The target is a retrotransposon gag domain-containing protein from Penicillium, possibly a single domain of it.

Target sequence: MGDVTKEIFVSYTVFKKKLEQTFGDIDAARTAERRLNRLRQTGSASVYAAEFQQIISHLDFDDDTYIWLFERGLKEDVKDELIRVDRPDELHKIIELAVKFDNRLYKRKLQRRELRQGGSR

Starting nanobody (VHH), numbered sequentially along the chain: DVQLQESGGGSVQAGGSLTLSCTASGLNFIFYTMGWYRQAPGKERELIATIRAHRAPKYKDSVQGRFIITRDNTGDNTKSTVTLQMNRLKPEDTAVYYCNTRSMTFGEETWGQGTRVTVSS

Backbone model:
């Protein structure tokens, strides 16, 4: 290979590697968008929040967009509790509140079940 | 892939109204900014209105208060209808109107084929 040919080949190789890295990031972001669109709280808000945070690590949206997406996926009873308070404008604070409310609701559910089963105390 | 279909163009007298519609398919439209552009003969294409899933619409000053953009996403957001209600039309509103989508993540755009609006004095 002549010097000019080596320079062209090396430049092409670097360009190709950068293109593959960029394409991989686009694919990861598109996959994250699909996962996020489908993501719903089916169990605890803590588990939902952990998965939400993992997914958004591939995205670059602003906090108000993330808050909207996060609240959209919560169970209705947790959403209802969030409506009743002054809402923070930061995602991590919204997540903290959602987990707290979900835990409170779960404890109330267990207490009601114990009372209905007629358990003596 | 994204497919956009505009409709609702036509001729109207000054002071009249028209409603443009854009049906979009093939995307998770909660992750896209939707908009309307227009291009008058001999002029550059200009942005006139944008809308995102969770924010108030934005308008070019020359159409503020006369035009109303709305967006209706159904199902899992893979279909979306964007509407532009154009009121108190003026001859200077005569143009080809284009529906547009812009990715919030990477900024890539898709354009409709356009629909012609003619406003007679």

All structures and binding effects described here are predicted by computation, and none has been measured in the lab.

The first candidate carries H54Q. The binder's His54, in CDR2, rests against Asp64, Thr65 and Trp68 of the target and hydrogen bonds to Thr65. The mutant is expected to be a weaker binder than the starting design, which remains the incumbent. The model cannot place it reliably on the target. Glutamine can still form hydrogen bonds, so the missing feature may be histidine's flat ring against Trp68.

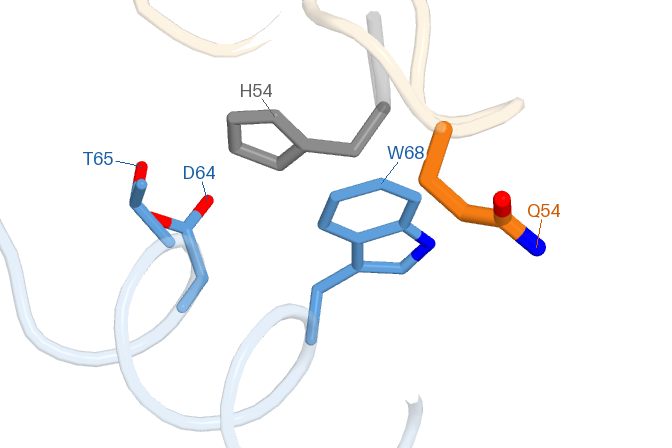
H54Q beside target Asp64, Thr65 and Trp68, with the old side chain in gray, the new one in orange and target residues in blue. Each close-up shows one of several predicted models, with close polar atoms joined by dashes; the text follows the consensus of the predictions, so the two can differ.

F31W enlarges a CDR1 side chain that nestles among the target's Glu33, Leu36, Asn37, Phe61 and Leu69. By the model, this candidate is less likely to bind than the incumbent, and no dependable pose emerges. Tryptophan is still aromatic, but its double ring may be too large for a site that accommodates phenylalanine.

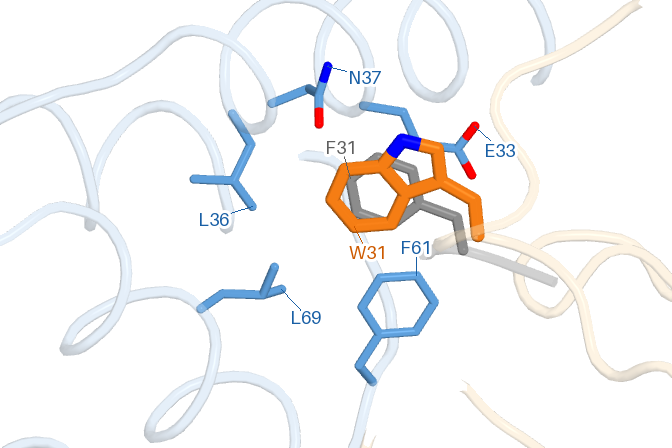
F31W among target Glu33, Leu36, Asn37, Phe61 and Leu69.

In CDR3, S103Q replaces a serine that only grazes the target's Arg30. A weaker binder is expected, and the mutation is dropped. The complex is too uncertain to read, and so faint an original contact does little to explain the loss. A longer side chain might crowd the loop.

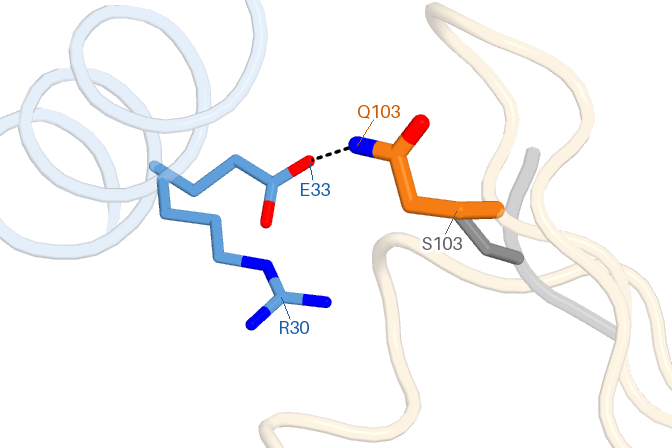
S103Q near target Arg30 and Glu33.

F31R/S103A puts a positive charge in place of the ring that contacts target Leu36, Phe61 and Leu69, and trims the serine near target Arg30. The pair is far less likely to bind, by the model, and has no settled position on the target. Burying arginine among hydrophobic side chains is a plausible cost, although the effects of the two mutations cannot be separated.

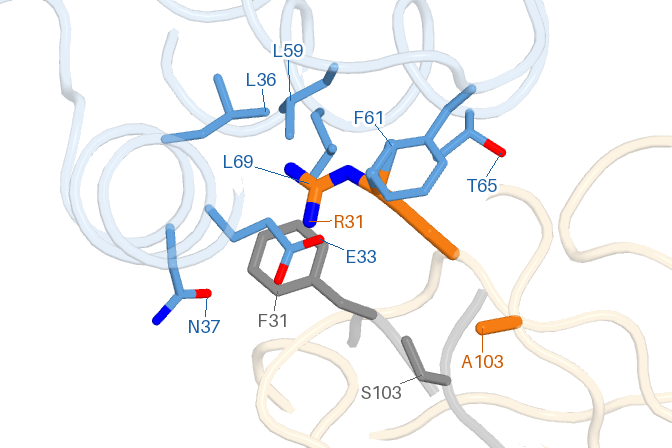
F31R/S103A with target Glu33, Leu36, Asn37, Leu59, Phe61, Thr65 and Leu69.

T105F/F106Y changes neighbors in CDR3. Thr105 hydrogen bonds to the target's Glu33, while Phe106 lies across Ile26, Ala29 and Arg30 on a target helix. This candidate is expected to be a weaker binder than the incumbent, and its docking is unresolved. Phenylalanine at 105 has no hydroxyl to offer Glu33, and tyrosine at 106 brings one to a largely nonpolar contact. Either could be responsible.

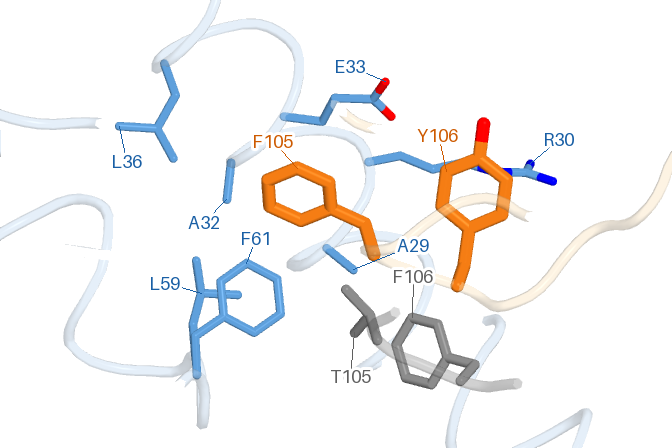
T105F/F106Y with target Ala29, Arg30, Ala32, Glu33, Leu36, Leu59 and Phe61.

H54L/F106E replaces the histidine that meets target Asp64, Thr65 and Trp68, along with the phenylalanine over target Ile26, Ala29 and Arg30. The model rates it far less likely to bind and finds no convincing arrangement for the complex. Leucine gives up the side-chain hydrogen bond, and glutamate puts a charge where a hydrophobic ring sat, with Arg30 apparently unable to compensate. How the loss divides between them is unknown.

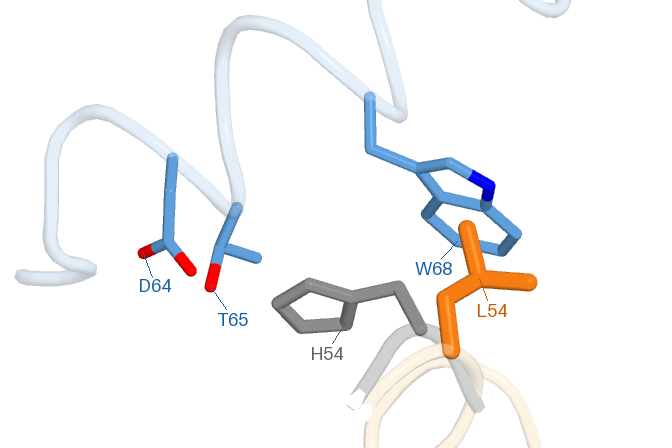
H54L laid onto the earlier design's pose, with target Asp64, Thr65 and Trp68.

A53I adds bulk to a CDR2 position where alanine touches the target's Trp68. The candidate is expected to be a stronger binder and becomes the incumbent. Ile53 keeps Trp68 and also reaches target Thr65 and Leu69, so the branched side chain probably covers nonpolar surface that alanine left open. The binder's His54 trades its Thr65 contacts for a hydrogen bond to the backbone of target Asp64, and its Asn28 stops packing against target Asn37.

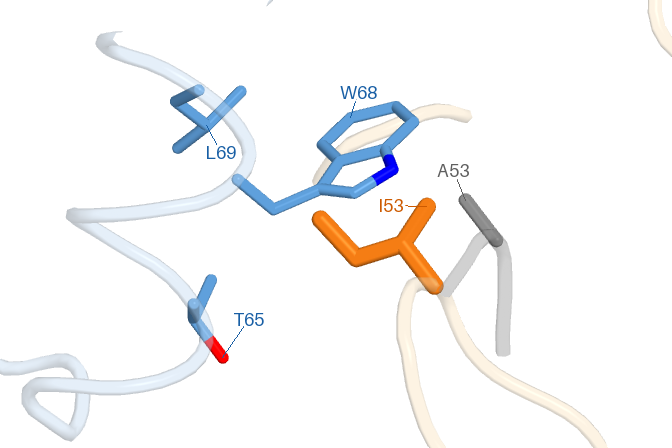
A53I against target Thr65, Trp68 and Leu69.

A56P alters a CDR2 alanine that has no lasting contact with the target. The candidate is about as likely to bind as the incumbent, by the model, and is not carried forward. Pro56 also stays clear of the target. Elsewhere, the binder's Asn28 picks up target Arg34, while Ile53 lets go of target Thr65. The loop seems to tolerate proline's rigidity here without profiting from it.

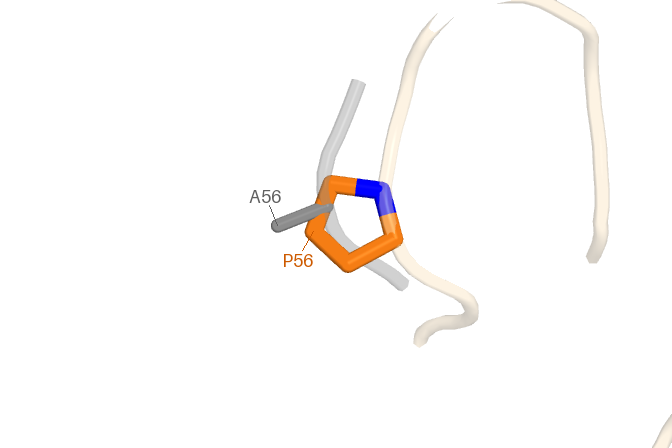
A56P, with no target residue close enough to be drawn.

R55G removes a CDR2 arginine that forms salt bridges with the target's Asp62 and Asp64. The result is expected to be a stronger binder, and it takes over as the incumbent. Gly55 makes no steady contact itself, but His54 recovers its packing and hydrogen bond with target Thr65, and the binder's Met104 now reaches Thr65 too. Ile53 loses that residue, His54 loses its bond to the Asp64 backbone, and framework Asp76 loses a backbone hydrogen bond with target Asn37. Glycine's flexibility may let the loop settle more comfortably, outweighing salt bridges that can be worth little when exposed to water.

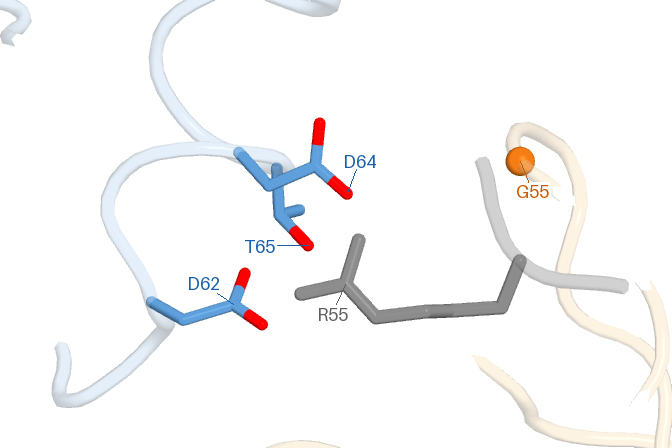
R55G near target Asp62, Asp64 and Thr65.

F29L/E109Q changes one residue in CDR1 and one in CDR3, neither in regular contact with the target. By the model, this candidate is more likely to bind, so both mutations join A53I and R55G in the incumbent. The new side chains do not engage the target either. The binder's Ile30 loses its packing on target Trp68 and Leu69, and Glu108 loses its salt bridge to target Arg30. These contacts do not explain the gain. An effect on loop shape or charge is possible, but neither mutation can be credited alone.

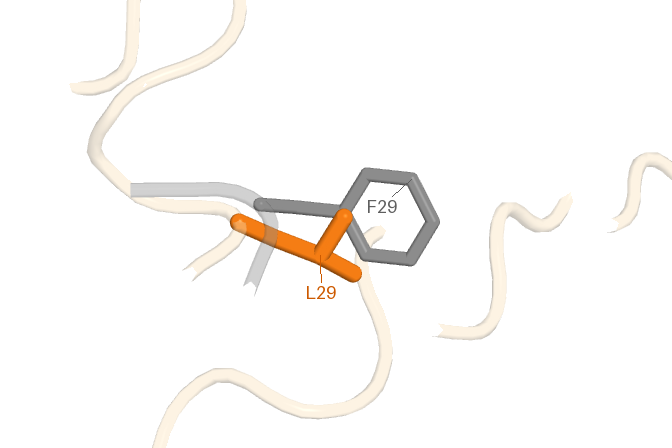
F29L, with no target residue near enough to appear.

R52S shortens a CDR2 arginine that, in the incumbent, pairs with the target's Asp62 and Asp64 and hydrogen bonds to Thr65. Here the expectation is a weaker binder. Ser52 has no consistent target contact, and His54 also loses its hold on Thr65. Serine probably lacks both the reach and the charge to serve this acidic patch, which no longer has the binder's Arg55 as a partner.

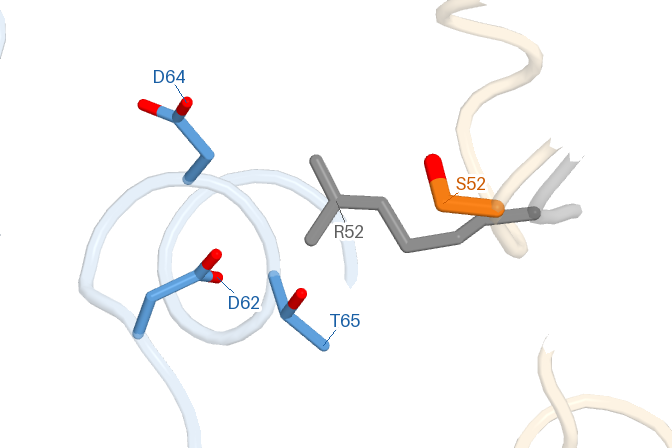
R52S near target Asp62, Asp64 and Thr65.

F31N/F106S exchanges two aromatic rings for small polar groups. Phe31 contacts target Glu33, Leu36, Asn37, Phe61 and Leu69, and Phe106 covers target Ile26, Ala29 and Arg30. The candidate is expected to be a much weaker binder than the incumbent, and the model offers no trustworthy complex. Lost hydrophobic packing is the likely cause, though this pair cannot show which site matters more.

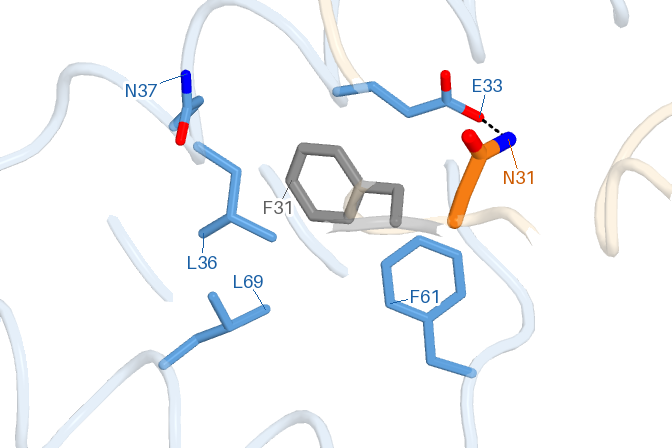
F31N with target Glu33, Leu36, Asn37, Phe61 and Leu69.

R52Y puts a large, neutral ring in place of the arginine that engages target Asp62, Asp64 and Thr65. The model finds it less likely to bind than the incumbent. Tyr52 makes no stable contact, and the binder's Met104 slips off Thr65. Together with the serine result, this suggests that neither a hydroxyl nor bulk substitutes for arginine's long, positively charged side chain.

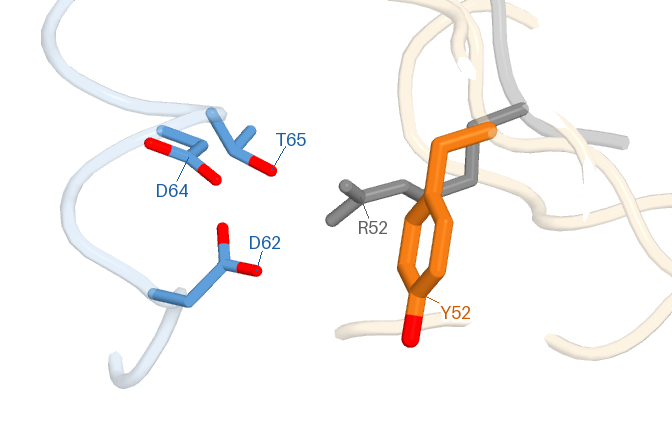
R52Y beside target Asp62, Asp64 and Thr65.

T105P replaces the CDR3 threonine that hydrogen bonds to the target's Glu33. A much weaker binder is expected, with no clear binding orientation. Proline has neither a side-chain hydroxyl nor a backbone NH to donate a hydrogen bond. Its ring also restricts the backbone, which could displace the neighboring Met104 and Phe106 from the target.

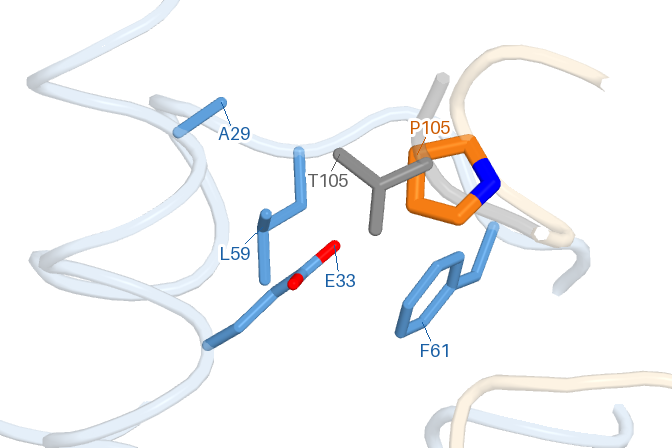
T105P with target Ala29, Glu33, Leu59 and Phe61.

F31N is then made on its own, leaving Phe106 intact and removing only the ring among target Glu33, Leu36, Asn37, Phe61 and Leu69. By the model, the candidate is far less likely to bind, and its placement is again uncertain. This mutation is therefore enough for a large predicted loss without F106S, presumably because asparagine is too small and polar to fill the site.

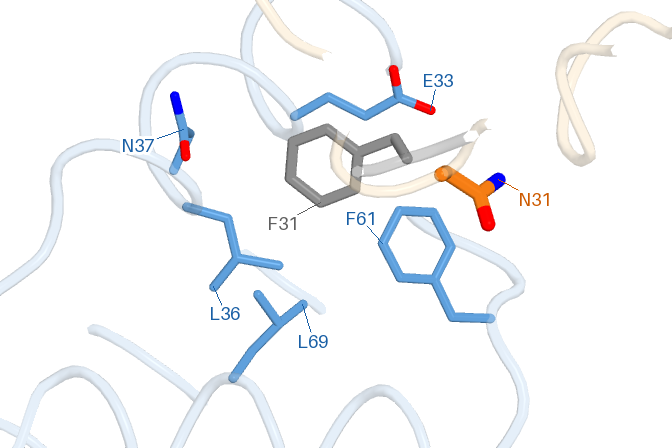
The single mutation F31N among target Glu33, Leu36, Asn37, Phe61 and Leu69.

F31Q offers a longer amide in place of the same ring, next to target Leu36, Phe61 and Leu69. It is expected to be a much weaker binder than the incumbent, and no credible pose results. The extra length apparently cannot replace a hydrophobic face. Across the mutations at 31, the site seems to select for both nonpolar character and size, with tryptophan costing less than the polar residues.

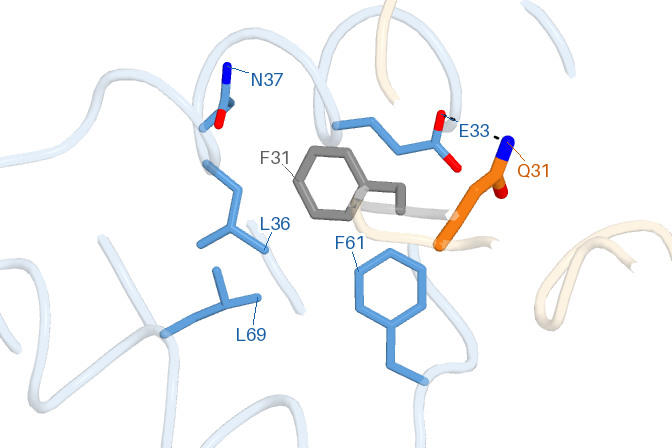
F31Q surrounded by target Glu33, Leu36, Asn37, Phe61 and Leu69.

I53E/T105N changes the isoleucine that rests on target Trp68 and the threonine bonded to target Glu33. This candidate is less likely to bind, by the model, and the incumbent stays. Glu53 still touches Trp68. Asn105 keeps a hydrogen bond to Glu33, adds one to the backbone of target Asp60 and leans on target Phe61, while the binder's Glu108 regains its salt bridge to target Arg30. The added contacts do not account for the loss. A negative charge beside Trp68 and near the target's aspartates may outweigh them, but neither mutation is tested alone.

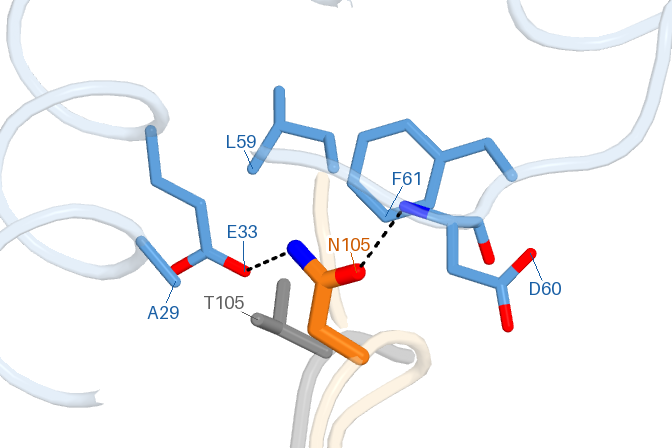
T105N with target Ala29, Glu33, Leu59, Asp60 and Phe61.

The best design overall carries F29L/A53I/R55G/E109Q. It is expected to be a much stronger binder than the starting nanobody, although its predicted interface is only moderately confident.

Final sequence: DVQLQESGGGSVQAGGSLTLSCTASGLNLIFYTMGWYRQAPGKERELIATIRIHGAPKYKDSVQGRFIITRDNTGDNTKSTVTLQMNRLKPEDTAVYYCNTRSMTFGEQTWGQGTRVTVSS

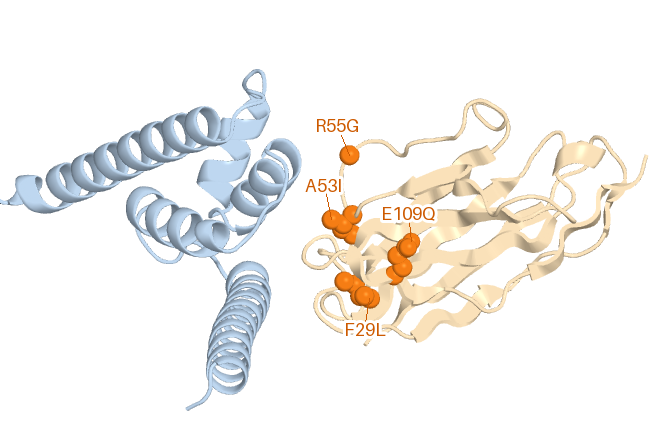
The final complex, with the target in pale blue, the binder in pale orange and the side chains that differ from the start as orange spheres.

Against this target, the predictions favor phenylalanine at binder position 31, seated among target Glu33, Leu36, Asn37, Phe61 and Leu69. In CDR2, they favor arginine at 52 for the target's Asp62 and Asp64, a branched hydrophobic residue at 53 against Trp68, and histidine at 54 for both packing and a hydrogen bond to Thr65. Glycine is preferred to a second arginine at 55. Leu29 and Gln109 are favored as a pair, for reasons that remain unclear.

In CDR3, the favored design keeps Thr105 as a hydrogen-bond partner for target Glu33 and Phe106 over target Ile26, Ala29 and Arg30, although 106 is only ever changed alongside another position. The binder's Met104 covers target Phe61 and Thr65, and its Asn28 and framework Asn77 hydrogen bond to target Asn37, but these three positions are untested.

The predictions argue against polar or oversized residues at 31, loss of the positive charge at 52, glutamine at 54 or 103, and proline at 105. They also caution against judging a mutation by contacts alone, since a candidate can shed salt bridges and be more likely to bind in the model, or gain hydrogen bonds and be less so.